Designing a nanobody against a bacterial secondary thiamine-phosphate synthase enzyme

The target, a bacterial secondary thiamine-phosphate synthase enzyme: MAVHGGMLRVETAGDGKIVDLTDGVRSVVRTSGVVRGAATVFARGATVAVTTMEYEPGGVEDLTELLEQLVPRARAWAHSRLNGDTNAHAHVRAALIGPSESVPIVEGELLLGTWQQIVLLDFDDRPRQREVAVQILS

The starting nanobody, numbered sequentially along its chain: QVQLVESGGGLVQPGGSLRLSCVDSRSLFTFYDLNWYRQAPGKERELVAALLKGGIELYADSVKGRFTISRDNAKNTVYLQMRDLKPEDTAVYYCNLYDKKTGEATPWGQGTQVTVSS

Backbone model:
Amino acid sequence: MAVHGGMLRVETAGDGKIVDLTDGVRSVVRTSGVVRGAATVFARGATVAVTTMEYEPGGVEDLTELLEQLVPRARAWAHSRLNGDTNAHAHVRAALIGPSESVPIVEGELLLGTWQQIVLLDFDDRPRQREVAVQILS
Amino acid sequence: QVQLVESGGGLVQPGGSLRLSCVDSRSLFTFYDLNWYRQAPGKERELVAALLKGGIELYADSVKGRFTISRDNAKNTVYLQMRDLKPEDTAVYYCNLYDKKTGEATPWGQGTQVTVSS
Repeated sequence: MAVHGGMLRVETAGDGKIVDLTDGVRSVVRTSGVVRGAATVFARGATVAVTTMEYEPGGVEDLTELLEQLVPRARAWAHSRLNGDTNAHAHVRAALIGPSESVPIVEGELLLGTWQQIVLLDFDDRPRQREVAVQILS
Repeated sequence: QVQLVESGGGLVQPGGSLRLSCVDSRSLFTFYDLNWYRQAPGKERELVAALLKGGIELYADSVKGRFTISRDNAKNTVYLQMRDLKPEDTAVYYCNLYDKKTGEATPWGQGTQVTVSS
């Protein structure tokens, strides 16, 4: 059994940036030569998340607005009080969505729908370089 | 036809640094993945790093944290900055462009030799 992997490095502008990772993950799958298996996509950090969505401006706006409604920046968060920081919302949002996705590989391709992209969500409020691990199991 | 020329290789001691360059005479960088591969004697050519559309960087696990890919569009040049070099990094290094739409890559050039030994 071979484990194939790579690391994507992504610069984000901060402030809830959503980045399309799909082509990067496809590149890892392509170079792995794996025909059938799974790609595990894991974002390293307590304030980042990975999910799938249709990556288009309306959907990005809707998700961003809903997250602000449910998990607002401007709230008296216990995390912020106890730790002396201002990004508690980013930690909560990341925990709610989760840091990873697993996508099947069939016939050398990610098993994604036509309107389904793998996205990184960076909830921290300053520019960051984020690492996304992609591990291919076959 | 796209012509890529690799340079910057050489002999270095373990722990040393080199910066490789790949020059694209046709200015095609914007539309393609820009890749660095290496091939050690007796081994298959393997991807080392790539610069993808949207500025996303891809690194093989064996070099992450030590190698950095970048580009200078004004000079039509892609760089591979290698730090903390190890004997297992000894190889001929090649660059190419990959077109995700056609599934085609540019032909391999002559490459540039990197040798890490004491």

All structures and binding effects here came from computation, not measurement.

The first mutant changed the binder's glycine 55 to glutamine and glutamate 57 to tryptophan, both in CDR2. Gly55 only grazed the target's Arg9, whereas Glu57 lay against it, forming a salt bridge and a backbone hydrogen bond. Introducing the pair sharply lowered predicted affinity relative to the starting design, which remained the reference. No reliable pose emerged. Losing the charge pairing was a plausible cause, though replacing a flexible glycine could also have strained the loop.

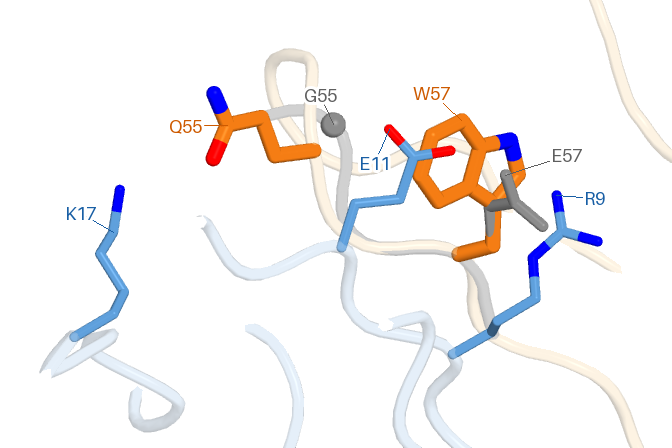
Glycine 55 to glutamine and glutamate 57 to tryptophan near the target's Arg9, Glu11 and Lys17, with old side chains gray, new ones orange and target residues blue. In every panel, a dashed line is a polar contact in that particular model; only those that persist from model to model count as bonds in the text.

The second mutant combined isoleucine 56 to valine with tyrosine 98 to tryptophan. Ile56 rested on the target's Leu8 and Val10, and Tyr98, in CDR3, on Arg30 of a target helix. In predicted binding, this mutant fell far short of the reference. It could not be placed with confidence, so trimming one side chain could not be separated from enlarging the other.

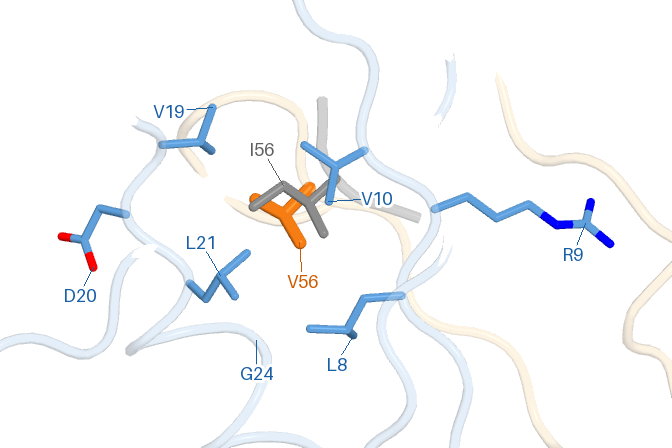
Isoleucine 56 to valine, with the target's Leu8, Val10 and Val19.

Next came isoleucine 56 to glutamate and tyrosine 59 to phenylalanine. Ile56 touched the target's Leu8 and Val10, while Tyr59 made a backbone hydrogen bond to its Met7. When introduced together, the mutations severely impaired modelled binding. The pose was uncertain. Phenylalanine could in principle keep a backbone bond, so the likelier problem was a charge placed against hydrophobic side chains.

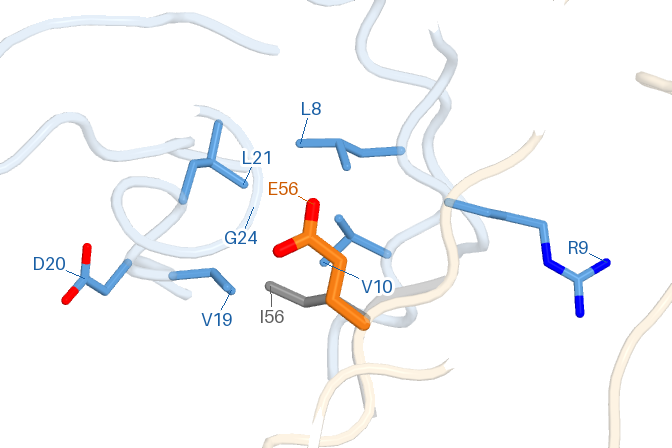
Isoleucine 56 to glutamate, overlaid on the reference pose near the target's Leu8 and Val10.

Another mutant changed glutamate 57 to tyrosine and tyrosine 59 to valine. The original residues both bonded to the backbone of a target strand, at Arg9 and Met7 respectively, and Glu57 also paired with the arginine's charge. This was predicted to be a much worse binder. No dependable complex was obtained. Again the acid beside Arg9 was gone, although the smaller residue at 59 may have contributed.

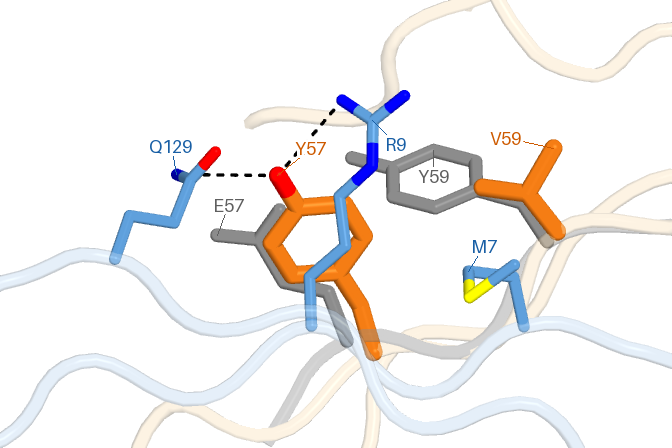
Glutamate 57 to tyrosine and tyrosine 59 to valine, with the target's Met7 and Arg9.

Isoleucine 56 to phenylalanine was then paired with leucine 58 to proline. Ile56 met the target's Leu8 and Val10, and Leu58 sat against Gly6, Leu8 and Val28, where strand and helix came together. In the calculations, the mutant bound far less favorably than the reference. Its position on the target was unresolved. Proline fits poorly in paired strands and may have disrupted the backbone bonds on either side, while phenylalanine may have been too bulky.

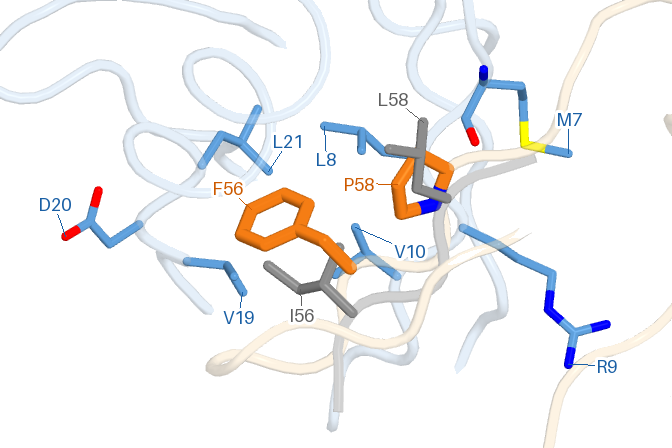
Isoleucine 56 to phenylalanine and leucine 58 to proline, overlaid on the reference pose near the target's Met7, Leu8, Arg9 and Val10.

The sixth mutant carried leucine 52 to phenylalanine and tyrosine 98 to asparagine. Both positions faced the target's helical surface, Leu52 at Ser27 and Tyr98 at Arg30. With these mutations, recognition of the target was expected to deteriorate. Phe52 reached Asp23 and Gly24 as well as Ser27, and the binder's Ile56 and Tyr59 picked up Val19 and Arg9. However, Asn98 made no lasting contact, and the binder's Lys100 stopped packing against Asp23. Those losses apparently outweighed the gains.

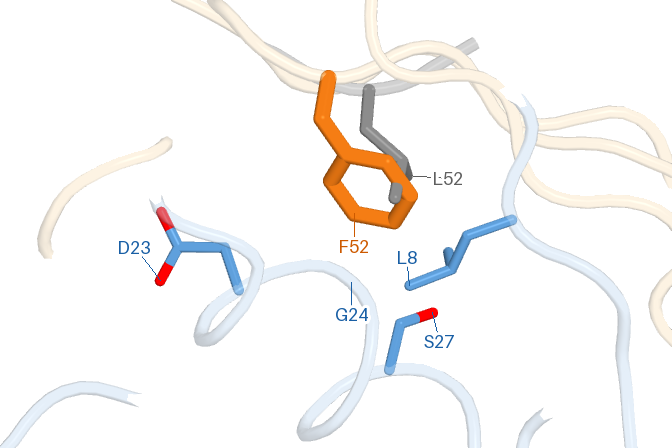
Leucine 52 to phenylalanine, with the target's Asp23, Gly24 and Ser27.

Leucine 58 to lysine and tyrosine 98 to aspartate followed. Leu58 had covered the target's Gly6, Leu8 and Val28, and Tyr98 had leaned on Arg30. Introducing both greatly reduced computed affinity. No trustworthy pose was found. Burying lysine in a hydrophobic patch would be costly, and any attraction between aspartate and Arg30 evidently did not rescue the pair.

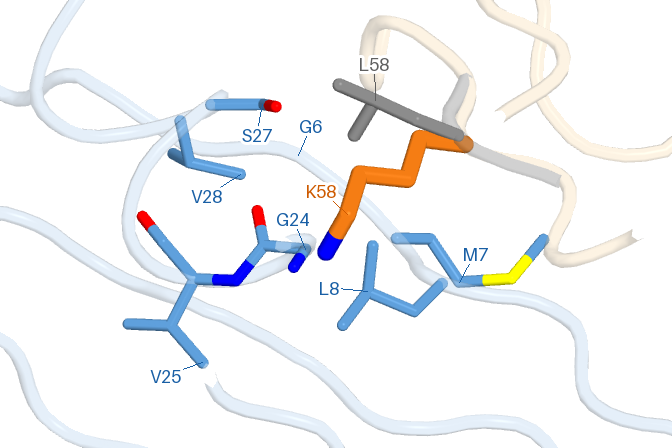
Leucine 58 to lysine, overlaid on the reference pose near the target's Gly6, Leu8 and Val28.

The eighth mutant changed leucine 58 to histidine and tyrosine 59 to glutamine, altering the residue on the target's Gly6, Leu8 and Val28 and its neighbor bonded to Met7. Its predicted standing was far below the reference. The model settled on no clear arrangement. A polar ring probably suited the leucine's site poorly, but neither mutation was tested alone.

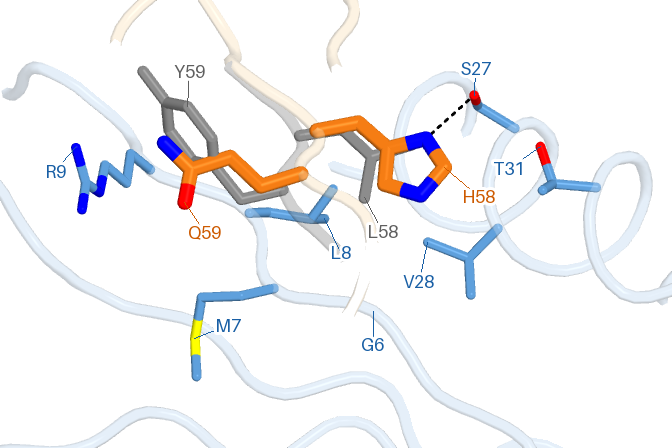
Leucine 58 to histidine and tyrosine 59 to glutamine, with the target's Met7, Leu8 and Val28.

Leucine 52 to alanine came with glutamate 57 to methionine. Leu52 touched the target's Ser27, and Glu57 held Arg9 through both backbone and side chain. Together the mutations badly impaired predicted binding. The pose was again unreliable. Alanine offered less surface to the helix, and methionine, like the aromatic residues tried at 57, could not form the salt bridge.

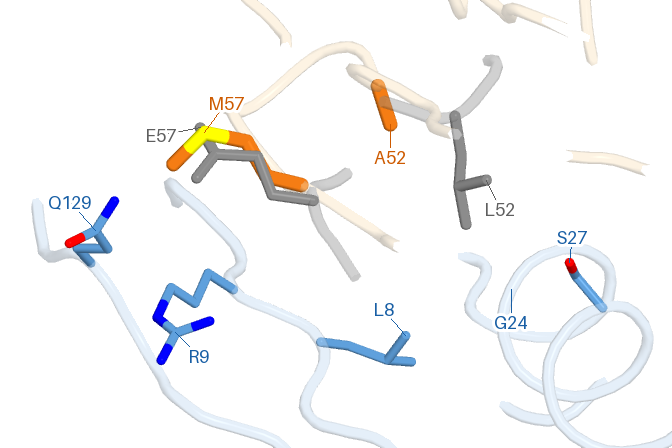
Leucine 52 to alanine and glutamate 57 to methionine, with the target's Arg9 and Ser27.

The tenth mutant joined leucine 52 to phenylalanine with glycine 103 to lysine. Leu52 contacted the target's Ser27, while Gly103, in CDR3, had no persistent partner. By prediction this was a better binder, and it became the reference. Phe52 spread across Asp23, Gly24 and Ser27, and Lys103 formed a salt bridge with Glu109 in a target loop. The binder's Ile56 added Val19, although its Asp33 now lay near the like-charged Asp23. The ring probably exploited the room over the small Gly24, but the credit could not be divided. With Phe52 common to both, the contrast with the sixth mutant pointed to keeping Tyr98, adding Lys103, or both.

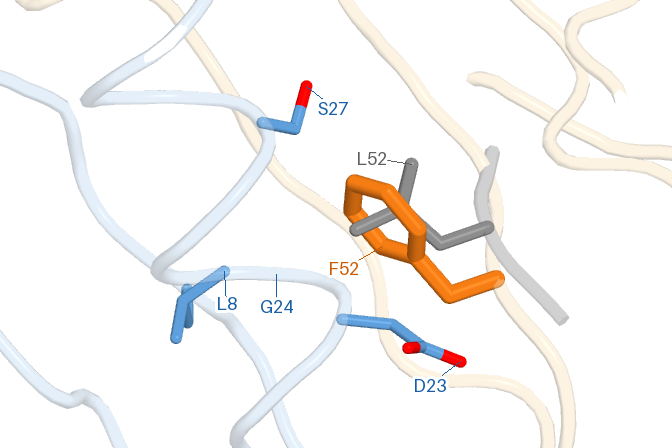
Leucine 52 to phenylalanine beside the target's Leu8, Asp23, Gly24 and Ser27.

On this background, leucine 58 to tyrosine was combined with tyrosine 98 to glutamine. Leu58 lay on the target's Gly6, Leu8 and Val28, and Tyr98 on Arg30. In the modelled complex, the mutant bound much less favorably than the reference. Tyr58 kept the same partners, but Gln98 had none. Phe52 lost Asp23, and Lys103 left Glu109 for a position near the positively charged Arg30. The binder seemed to have shifted, and neither a new contact from its Asp61 to Gly5 nor relief of the Asp33 repulsion compensated.

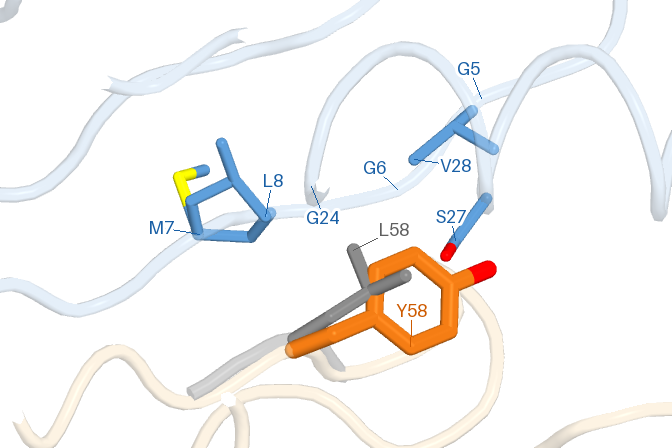
Leucine 58 to tyrosine, with the target's Gly6, Leu8 and Val28.

The twelfth mutant changed the binder's threonine 30 to arginine and isoleucine 56 to valine. Thr30, in CDR1, made no stable contact, and Ile56 touched the target's Leu8, Val10 and Val19. Recognition was expected to continue essentially unaltered, and the reference was retained. The new arginine found no partner, while Val56 kept Leu8 and Val10 and exchanged Val19 for Leu21. Valine thus appeared tolerable, which cast suspicion on Trp98 in the second mutant, albeit on a different background.

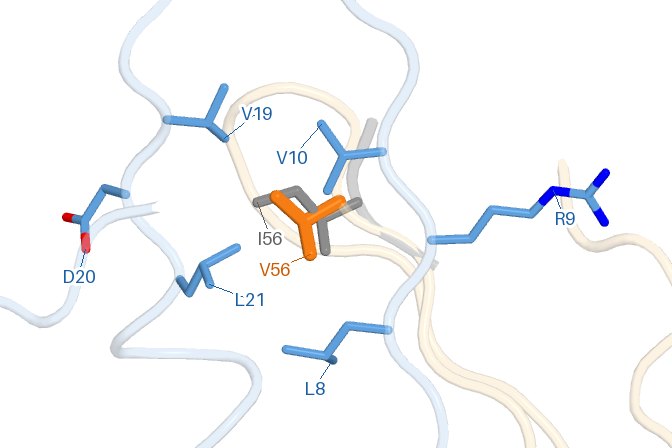
Isoleucine 56 to valine, with the target's Leu8, Val10, Val19 and Leu21.

Next were tyrosine 59 to aspartate and lysine 103 to histidine. Tyr59 bonded to the target's Met7 backbone and by now also rested on Arg9, while Lys103 paired with Glu109. Introducing these mutations lowered predicted affinity. Asp59 kept the backbone bond and gained a salt bridge to Arg9, but His103 made no steady contact and the binder's Lys64 came away from Met7. The new charge pair apparently did not repay the lost packing and the lost Glu109 bridge.

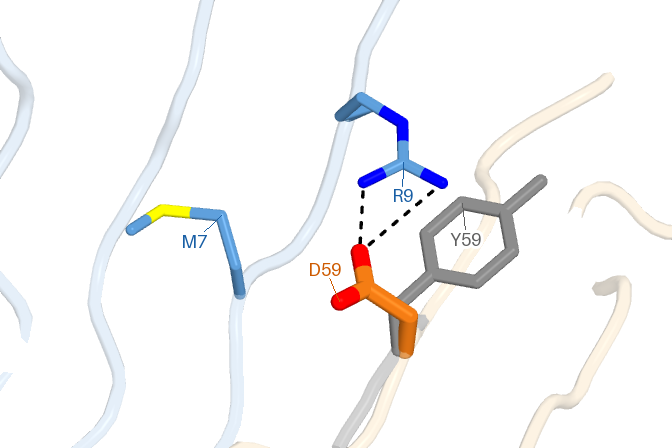
Tyrosine 59 to aspartate, with the target's Met7 and Arg9.

The fourteenth mutant altered CDR3 with tyrosine 98 to glutamine and lysine 100 to phenylalanine. Tyr98 met the target's Arg30, and Lys100 lay against Asp23 in a salt bridge. The mutant underperformed the reference in computed binding. Neither new residue held on to the target, and the framework's Leu47 lost Thr31. Lys103 switched from Glu109 to Asp23, suggesting that this aspartate favored a positive partner, though the switch did not make up the loss.

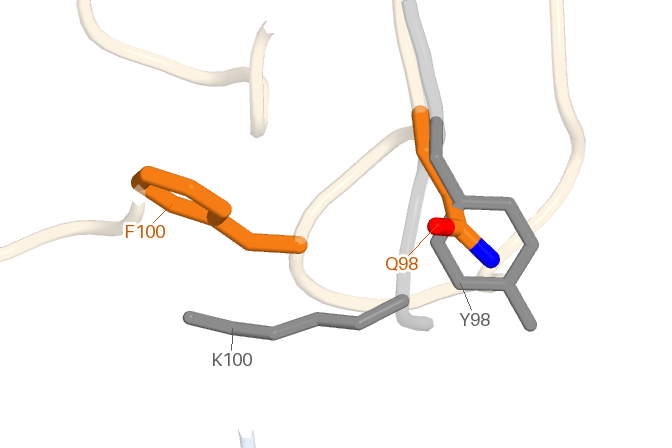
Tyrosine 98 to glutamine and lysine 100 to phenylalanine, with the reference overlaid on the new pose and no target residue near enough to draw.

Glycine 54 to asparagine was then combined with isoleucine 56 to valine. Gly54, in CDR2, had no regular contact, and Ile56 touched the target's Leu8, Val10 and Val19. When introduced together, the mutations improved predicted binding, and this mutant became the reference. Asn54 hydrogen-bonded to the backbone of Asp20, while Val56 kept Leu8 and Val10. Since valine had appeared in a neutral pair earlier, the new hydrogen bond was the likelier source of the gain, though asparagine was never tested alone.

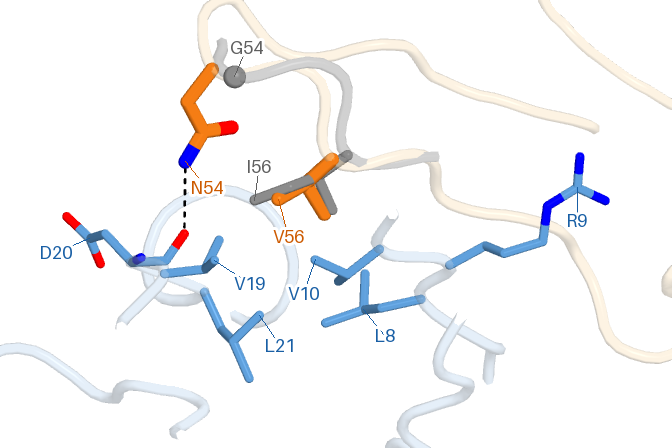
Glycine 54 to asparagine and isoleucine 56 to valine, with the target's Leu8, Val10 and Asp20.

That mutant was the best overall, carrying Phe52, Asn54, Val56 and Lys103. It had a confidently modelled interface and was predicted to bind far better than the starting design.

Its sequence was: QVQLVESGGGLVQPGGSLRLSCVDSRSLFTFYDLNWYRQAPGKERELVAALFKNGVELYADSVKGRFTISRDNAKNTVYLQMRDLKPEDTAVYYCNLYDKKTKEATPWGQGTQVTVSS

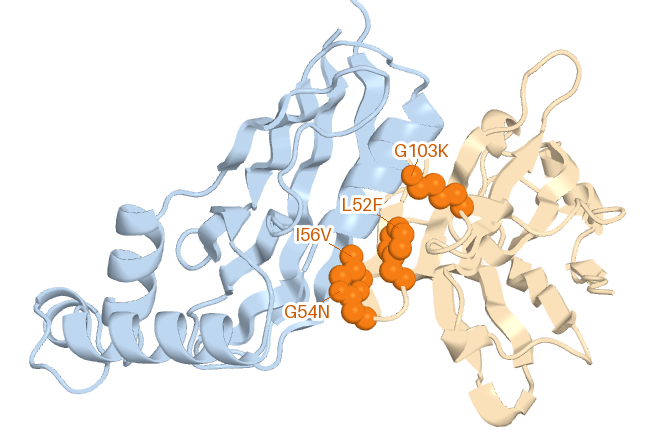
The final complex, with the target pale blue, the binder pale orange and the side chains changed from the start as orange spheres.

Overall, the predictions favored a binder whose CDR2 ran along the target's strand, with backbone bonds from Glu57 to Arg9 and from Tyr59 to Met7, and an acidic side chain at 57 to meet the arginine. They favored isoleucine or valine at 56 against Leu8 and Val10, leucine at 58 against Gly6, Leu8 and Val28, and asparagine at 54 to reach the Asp20 backbone. Along the helix, they favored phenylalanine at 52 over Gly24, tyrosine at 98 against Arg30 and lysine at 100 beside Asp23, with the framework's Leu47 on Thr31 and Lys64 on the strand's Met7. Lysine at 103 was carried forward, but its Glu109 bridge was absent from the final model, leaving its value uncertain.

The predictions disfavored charge at 56, proline or polar and charged residues at 58, loss of the acid at 57, and every replacement tried for Tyr59, Tyr98 or Lys100. Because all mutations came in pairs, these preferences remained inferences, best supported where several different replacements pointed the same way.